Shaping a nanobody against the UPF0102 protein BWY60_00855

The target was the UPF0102 protein BWY60_00855 from the Terrabacteria group, or possibly one domain of it: MKTSAKLLGTIGEQKSCDYLTEDGYEILEKNYRCKFGEIDIIAKKGGLIIFIEVKTRSKNNFCEPEESVNDFKIRHIRNCANYYIQQKELGDYEFNFDVISIIVKDKTMSLKHFRNCNI

The starting binder was a nanobody: EVQLVESGGGLVEAGGSLRLSCVASGLISSIDSMAWFRQVPGQEREFVSHIDWRGGTTYYADSVKGRFTISRDNAKNAMYLQMNELKPDDTAVYYCAAISFARVSPDEWIWEFFWGQGTQVTVSS

Backbone model:
């Protein structure tokens, strides 16, 4: 029996929002799209706004410098985030780029939140 | 542990309706949410619908949105899937899943999946 990573990733994105809400974040956007790209989740907690990529994998997905080396994709994410900040007039906030890693096994799904990553 | 019993599958003509039921028992206080999945032999298990256990928030796969309705009955610890306007492409084994929250830490959360045995839905043209 084979379960699609895309299918479990969809549930994983919803559980990511539940996790963030429980941790005191307000979800501002889900699957935000603009002319520069996409951002999976945009959330706010106090004076901090986080731009989140949700990754579903069979291995742990740690936020490390070498994993953020794809300059083209990073520029698209950063440009999309900057556009959002400008459109919503959020210049007074601090900003982080985070990763939420979803690991799917036979009978479990785990979520790990990596804060302040170089995406 | 959580046990799930599905029922309501069968043979139906295209355009028809079926209602699937899933009754949960055991350690049901740990259930965070419930869902329906479906599978055609040789294919990956496909997400169909999800319902939050406390708030009742629902989510649907695009392929079933507007035709299927997920609901729950807290008194019976039951979840339902009302399937309307059925198409031959809806033919599959339908699985009930319970998603139980296992642990929390500041940066790591874990859920367990419990699966039913499945119920066959066959839609003839």
């Amino acid at each position: 029996m084979k379960t699609s990573a895309k299918l479990l990733g969809t549930i994983g994105e919803q559980k990511s929002c539940d996790y963030l809400t429980e941790d005191g974040y307000e979800i501002l956007e889900k699957n935000y799209r603009c002319k520069f790209g996409e951002i999976d989740i945009i959330a706010k907690k106090g004076g901090l706004i986080i731009f989140i990529e949700v990754k579903t994998r069979s291995k742990n997905n740690f936020c490390e410098p070498e994993e953020s080396v794809n300059d083209f994709k990073i520029r698209h994410i950063r440009n999309c985030a900057n556009y959002y900040i400008q459109q919503k007039e959020l210049g007074d906030y601090e900003f982080n780029f985070d990763v939420i890693s979803i690991i799917v096994k036979d009978k479990t799904m785990s979520l790990k939140h990596f804060r302040n990553c170089n995406i | 542990e959580v046990q799930l019993v599905e029922s309501g599958g069968g043979l139906v003509e295209a355009g028809g309706s079926l209602r699937l039921s899933c009754v949960a028992s055991g350690l049901i206080s740990s259930i965070d949410s419930m869902a329906w999945f479906r599978q055609v032999p040789g294919q990956e298990r496909e997400f169909v619908s999800h319902i939050d256990w406390r708030g009742g928030t629902t989510y649907y796969a695009d392929s079933v949105k507007g035709r299927f309705t997920i609901s729950r009955d807290n008194a019976k610890n039951a979840m339902y899937l009302q399937m309307n306007e059925l198409k031959p492409d809806d033919t599959a084994v339908y699985y009930c899943a319970a998603i139980s929250f296992a642990r929390v830490s500041p940066d790591e959360w874990i859920w367990e999946f419990f699966w039913g045995q499945g119920t066959q839905v066959t839609v003839s043209s």

Residues were numbered sequentially along each chain, without an antibody numbering scheme. The site on the target combined a helical face, running from Leu7 to Glu22, with a strand from Thr108 to His113 and its flanking loops. The binder's framework and its CDR1 and CDR2 loops faced the helix, while CDR3 lay along the strand and also reached the helix. Every structure described here, and every gain, loss or tie, was estimated by computation rather than measured. Each trial was built on and compared with the best design so far, called the baseline.

Trial 1 changed the binder's aspartate 32 to asparagine in CDR1, and glutamate 108 to arginine and phenylalanine 113 to tyrosine in CDR3. Asp32 had formed a salt bridge with target Lys15, close to target Asp18, and Glu108 had grazed target Leu111 and Lys112. Phe113 had rested against target Leu8, Lys107, Thr108 and Met109, with a backbone hydrogen bond to Lys107. The variant scored below the baseline. It docked differently, with Asn32 hydrogen bonded to target Gln14, Arg108 against target Thr108 and Tyr113 against target Leu7. No single mutation could be blamed.

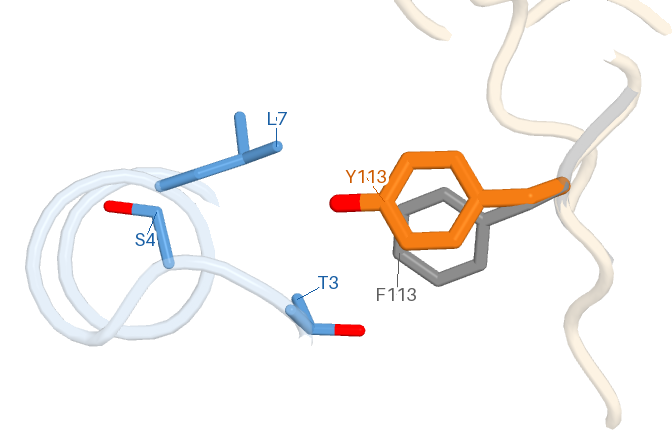
Phenylalanine 113 to tyrosine near target Thr3, Ser4 and Leu7, with the old binder laid onto the new pose; close-ups show the old side chain gray, the new one orange and target residues blue. Only one of the repeated predictions is pictured each time, with dashes for its possible hydrogen bonds; the text follows the consensus of the predictions, so the two can differ.

Trial 2 changed tryptophan 109 to arginine in CDR3. The tryptophan had lain against target Tyr19 and Glu22, its backbone hydrogen bonded to that of target Leu111. This design was a better predicted binder and became the baseline. Arg109 kept the backbone bond and the Tyr19 contact and added a salt bridge to Glu22. Arginine probably suited the spot because its long chain could rest on the aromatic ring while its charged tip met the acid. Elsewhere, binder Asp32 no longer sat near the like charge of target Asp18, and binder Glu44 left target Ser4.

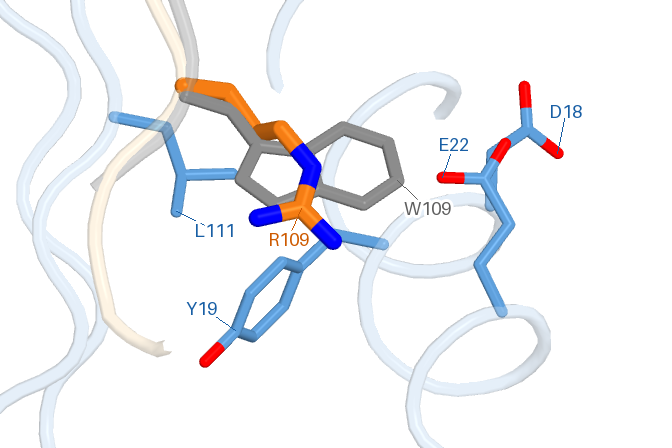
Tryptophan 109 to arginine, with target Asp18, Tyr19, Glu22 and Leu111.

Trial 3 changed serine 33 to alanine in CDR1, where the serine had hydrogen bonded to target Lys15. The result was inferior by the score. Alanine, lacking a hydroxyl, only brushed the lysine. Binder Asp52 gained a salt bridge to Lys15, but this apparently did not make up for the lost bond.

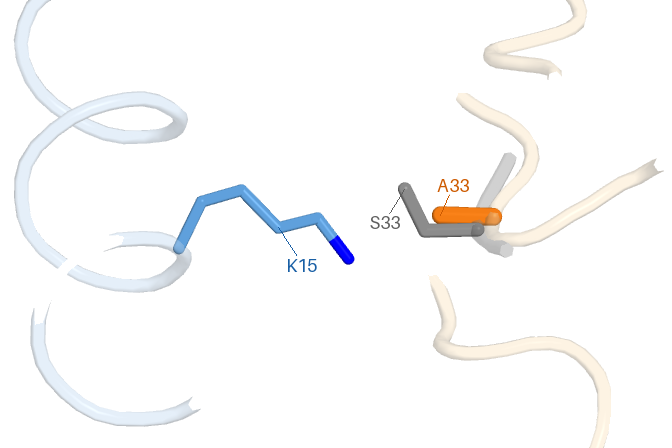
Serine 33 to alanine, with target Lys15.

Trial 4 changed aspartate 52 to glutamate in CDR2. The aspartate had sat near another negative charge, target Asp18. The design scored about level with the baseline and was not kept. The longer side chain now touched Asp18 but carried the same charge, so any repulsion presumably remained.

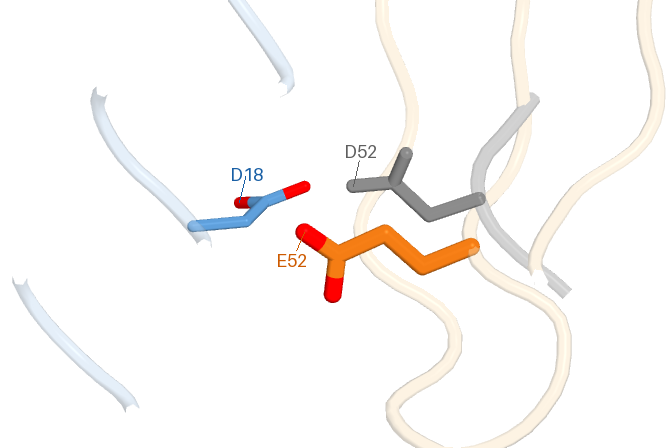
Aspartate 52 to glutamate, with target Asp18.

Trial 5 changed alanine 102 to leucine, aspartate 107 to threonine and isoleucine 110 to lysine, all in CDR3. Ala102 had made no lasting contact, Asp107 had a backbone bond to target His113 and a salt bridge to target Arg115, and Ile110 had leaned on target Ser110. Predicted binding was essentially unchanged, and the baseline stayed. Leu102 grazed target Thr108, Lys110 lay against Thr108 and Ser110, and Thr107 kept only the backbone bond. Either the salt bridge mattered little or the other mutations offset its loss.

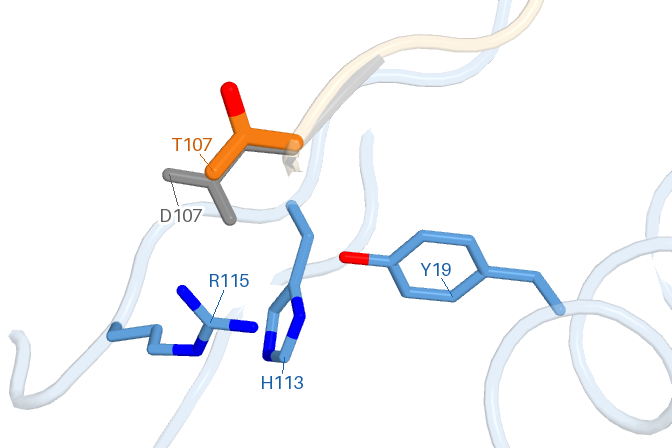
Aspartate 107 to threonine, with target Tyr19, His113 and Arg115.

Trial 6 changed isoleucine 110 to proline, at the position resting on target Ser110. The variant scored far below the baseline. Pro110 made only glancing contact with target Met109 and Ser110, and the backbone bonds from binder Pro106, Asp107 and Arg109 to target Tyr19, His113 and Leu111, respectively, disappeared. Proline's ring restricts the backbone, and it likely bent CDR3 out of the shape needed to pair with the target strand.

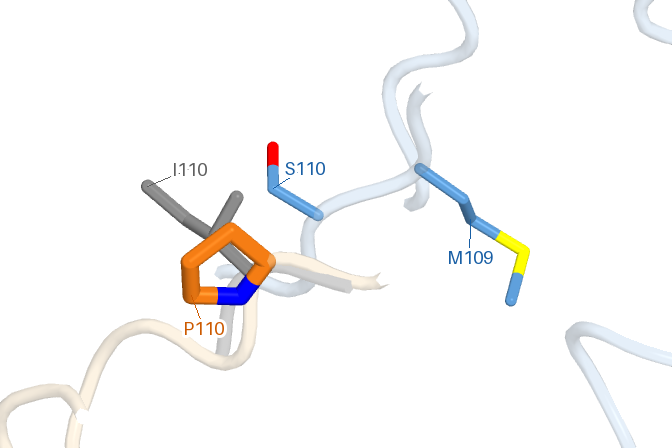
Isoleucine 110 to proline, with target Met109 and Ser110.

Trial 7 changed aspartate 32 to alanine, arginine 54 to valine and isoleucine 99 to alanine, one in each CDR. Asp32 had paired with target Lys15, Arg54 had no steady partner, and Ile99 had sat against target Ile11. This design was expected to be a weaker binder. None of the new residues held a contact, and packing was also lost between binder His50 and target Ile11 and between binder Phe113 and target Leu8. The missing salt bridge and the thinner hydrophobic cover on the helix were both plausible causes, and the trial could not separate them.

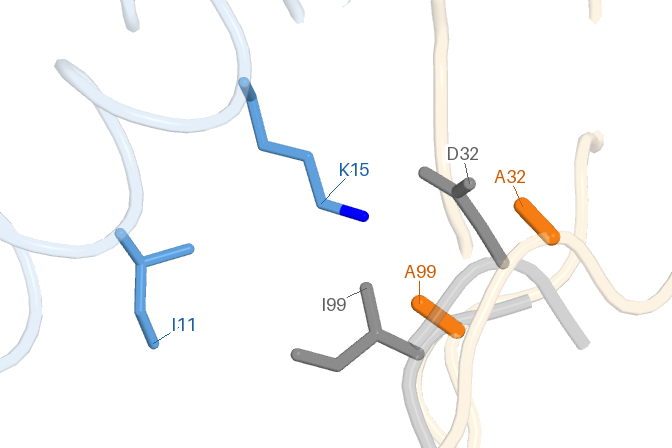
Isoleucine 99 to alanine and aspartate 32 to alanine, with target Ile11 and Lys15.

Trial 8 changed isoleucine 99 to leucine, again at the CDR3 contact with target Ile11. The score hardly moved, and the mutation was not carried forward. Leu99 lightly touched target Ile11, Lys15 and Met109, which suggested that a hydrophobic side chain of the same size could serve despite its different branching.

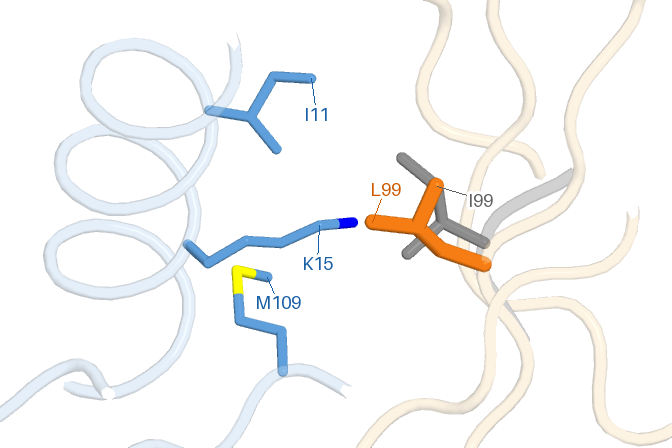
Isoleucine 99 to leucine, with target Ile11, Lys15 and Met109.

Trial 9 changed phenylalanine 101 to leucine, isoleucine 110 to lysine and phenylalanine 113 to isoleucine in CDR3. Phe101 had no stable contact, Ile110 had met target Ser110, and Phe113 had covered target Leu8 and Lys107 through Met109. The combination was superior by the score, and all three mutations joined Arg109 in the baseline. Leu101 still had no steady partner, Lys110 skimmed target Met109 and Ser110, and Ile113 kept the backbone bond to target Lys107 while resting on Lys107 and Thr108.

Nearby, binder Glu108 gained a salt bridge to target Lys112, and binder Asp107 replaced Pro106 as the hydrogen bond partner of target Tyr19. Binder Arg45 and Trp115 lost contact with target Met1. The loop may have settled more favorably along the strand, but the gain could not be assigned to any one mutation.

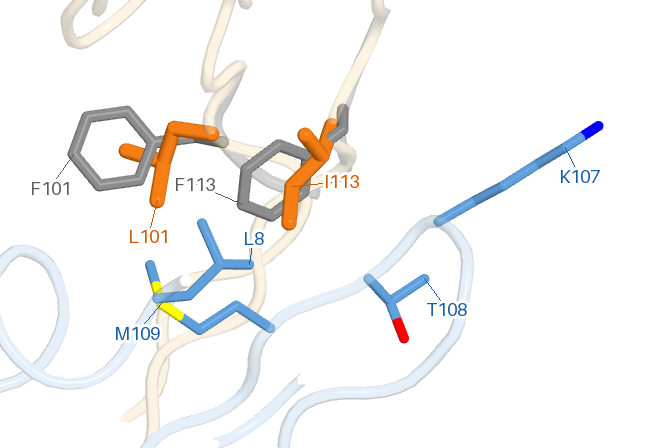
Phenylalanine 113 to isoleucine and phenylalanine 101 to leucine, with target Leu8, Lys107, Thr108 and Met109.

Trial 10 changed aspartate 107 to valine. The aspartate had a hydrogen bond to target Tyr19, a backbone bond to target His113, and packing and a salt bridge with target Arg115. The variant was a poorer predicted binder. Val107 retained only the backbone bond, and although binder Pro106 regained its bond to Tyr19, binder Glu108 lost its salt bridge to target Lys112. A branched, wholly nonpolar side chain may have fitted these polar surroundings badly and disturbed its neighbor.

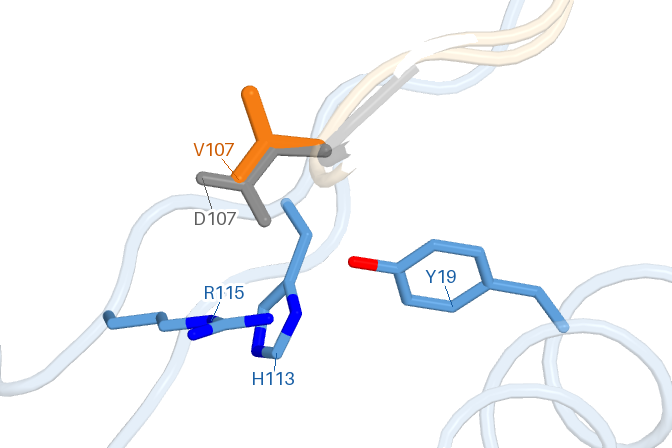
Aspartate 107 to valine, with target Tyr19, His113 and Arg115.

Trial 11 changed tryptophan 111 to histidine in CDR3. The tryptophan had spanned the target's helix and strand, contacting Lys15, Met109, Ser110 and Leu111, with a backbone bond to Met109. The design scored below the baseline. His111 kept that bond and the packing with Lys15 and Met109 but lost Ser110 and Leu111, while binder Ile113 came away from target Thr108. The smaller, more polar ring probably filled the space less well.

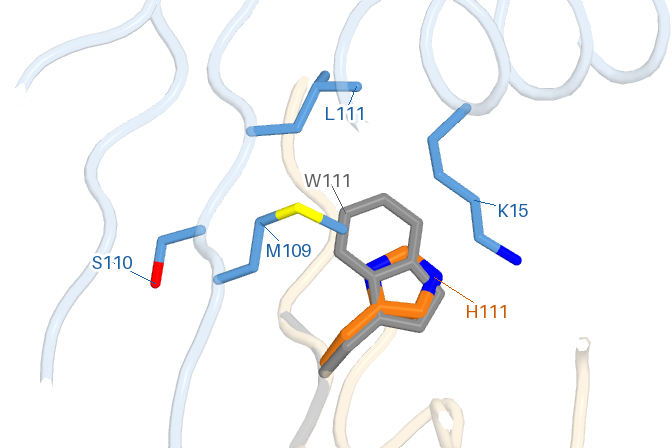
Tryptophan 111 to histidine, with target Lys15, Met109, Ser110 and Leu111.

Trial 12 changed aspartate 107 to histidine, replacing the partner of target Tyr19, His113 and Arg115. It was expected to bind about as well as the baseline, which was retained. His107 preserved the backbone bond to His113, and it lay against Arg115 and hydrogen bonded to it. A polar contact thus seemed an adequate substitute for the salt bridge.

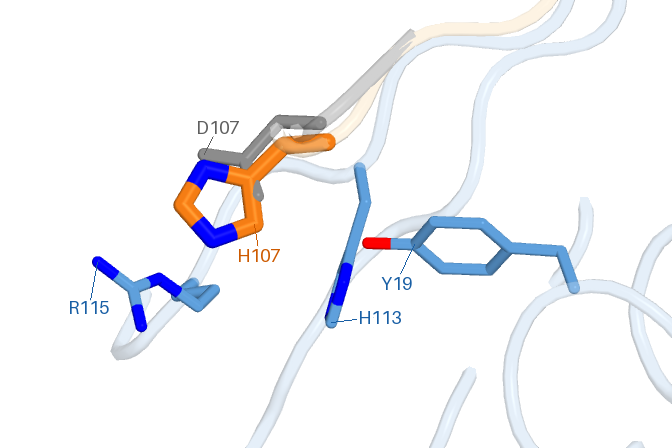
Aspartate 107 to histidine, with target Tyr19, His113 and Arg115.

Trial 13 changed lysine 110 to proline, where the lysine had only skimmed target Met109 and Ser110. The result was a far poorer predicted binder. Proline made the same faint contacts, but binder Asp107 lost its bond to target Tyr19, and binder Glu108 lost both its packing and its salt bridge with target Lys112. As in trial 6, the damage appeared among the neighbors, suggesting that this position mattered through backbone shape.

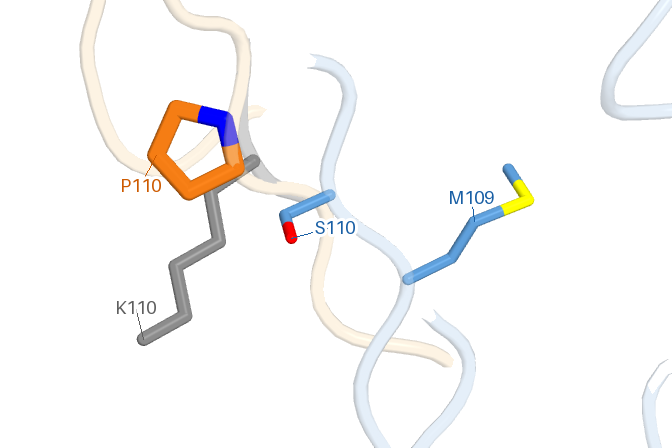
Lysine 110 to proline, with target Met109 and Ser110.

Trial 14 changed arginine 109 to tryptophan, restoring the starting residue. The arginine had rested on target Tyr19, paired with target Glu22 and bonded to the backbone of target Leu111. By the score, the variant was far inferior. The binder adopted another pose, in which Trp109 lay against target Lys15, Met109 and Leu111 and bonded to the Met109 backbone, much as binder Trp111 had done. This suggested a slip in strand register, which the arginine's salt bridge may have helped prevent in this version of the loop.

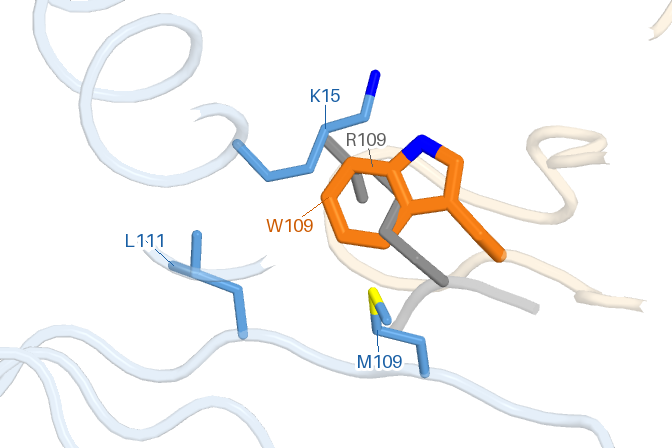
Arginine 109 to tryptophan, with target Lys15, Met109 and Leu111 and the old binder laid onto the new pose.

Trial 15 changed isoleucine 113 to glutamine. The isoleucine had contacted target Lys107 and Thr108 and bonded to the Lys107 backbone. This design was expected to be a much weaker binder. Gln113 kept the bond and touched target Leu8 and Lys107, but no longer Thr108, and binder Arg45 lost target Leu7. These modest shifts did not explain so large a drop, though placing a polar amide against a hydrophobic surface may have been costly.

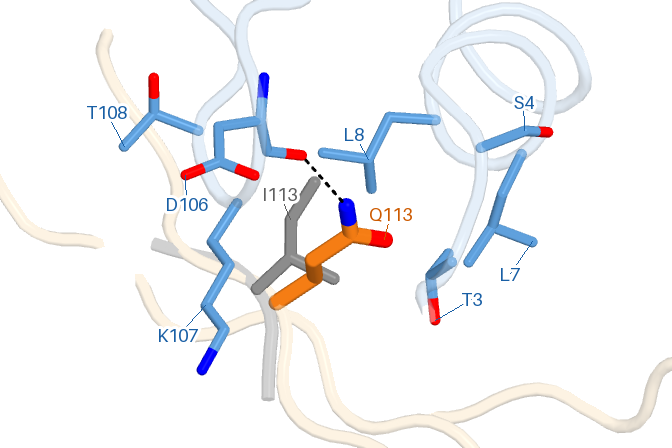
Isoleucine 113 to glutamine, with target residues including Leu7, Leu8, Lys107 and Thr108.

Trial 16 changed serine 33 to aspartate, arginine 109 to phenylalanine and glutamate 112 to aspartate. Ser33 had bonded to target Lys15, Arg109 had engaged target Tyr19, Glu22 and Leu111, and Glu112 in CDR3 had grazed target Lys107. The design scored far below the baseline. Asp112 still grazed Lys107, but Asp33 merely brushed target Ile11 and Gln14, and Phe109 target Met109 and Ser110. Binder Arg45, Phe47 and Glu108 also lost their packing with target Leu7, Ile11 and Lys112, respectively. The result agreed with earlier losses at positions 33 and 109, although each mutation's share was unknown.

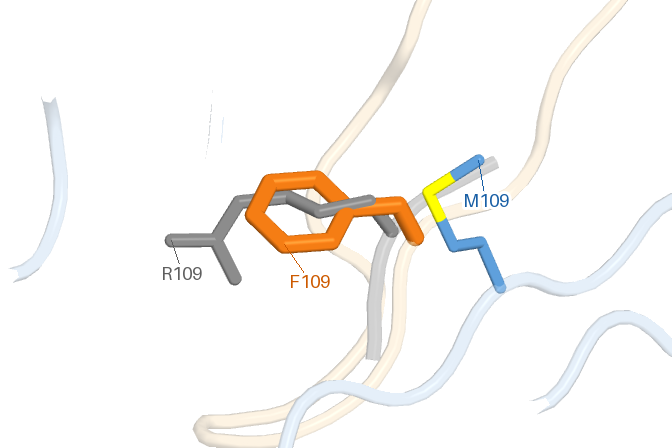
Arginine 109 to phenylalanine, with target Met109 and the old binder laid onto the new pose.

Trial 17 changed aspartate 107 to glycine, at the residue that had contacted target Tyr19, His113 and Arg115. The variant scored on a par with the baseline and was not adopted. Gly107 made only the backbone bond to His113. The aspartate side chain therefore appeared dispensable, and the drop with valine more likely came from what valine introduced than from what it removed.

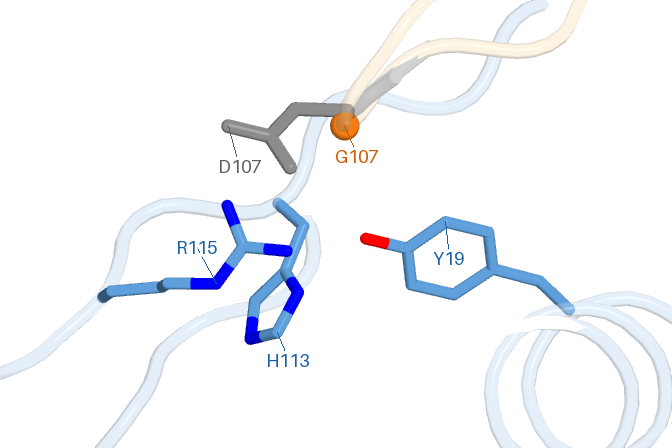
Aspartate 107 to glycine, with target Tyr19, His113 and Arg115.

The best design overall came from trial 9 and carried phenylalanine 101 to leucine, tryptophan 109 to arginine, isoleucine 110 to lysine and phenylalanine 113 to isoleucine. It scored far above the start, and its interface was predicted with confidence. Its sequence was: EVQLVESGGGLVEAGGSLRLSCVASGLISSIDSMAWFRQVPGQEREFVSHIDWRGGTTYYADSVKGRFTISRDNAKNAMYLQMNELKPDDTAVYYCAAISLARVSPDERKWEIFWGQGTQVTVSS

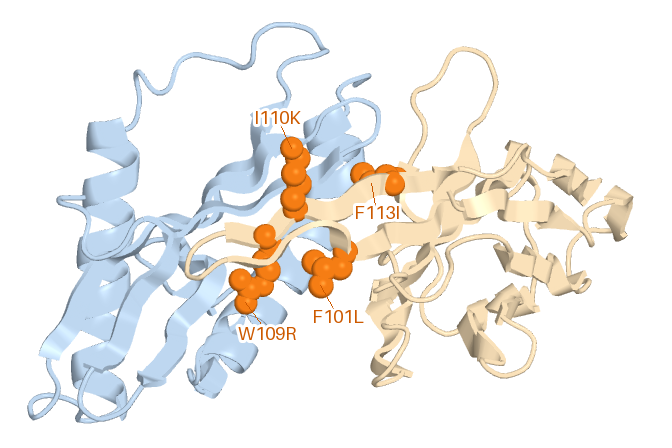
The whole final complex, with the target pale blue, the binder pale orange and side chains that differ from the start as orange spheres.

Against this target, the predictions favored a CDR3 that paired with the strand and its adjoining loop, through backbone bonds from binder positions 107, 109, 111 and 113 to target His113, Leu111, Met109 and Lys107. They preferred arginine at binder position 109 to reach target Tyr19 and Glu22, tryptophan at 111 to span helix and strand, and a hydrophobic residue such as isoleucine at 113. Binder position 107 accepted aspartate, histidine or glycine, and 110 accepted isoleucine or lysine.

On the helix, the predictions favored binder Ser33 as a hydrogen bond partner for target Lys15, and accepted isoleucine or leucine at 99 beside target Ile11. The best design also kept its Asp32 salt bridge and the framework rings Phe37 and Phe47 against the helix, though none of these was tested alone. The binder changes to avoid, by these predictions, were above all proline at 110, glutamine at 113 and an aromatic residue in place of Arg109, followed by histidine at 111, valine at 107 and loss of the hydroxyl at 33.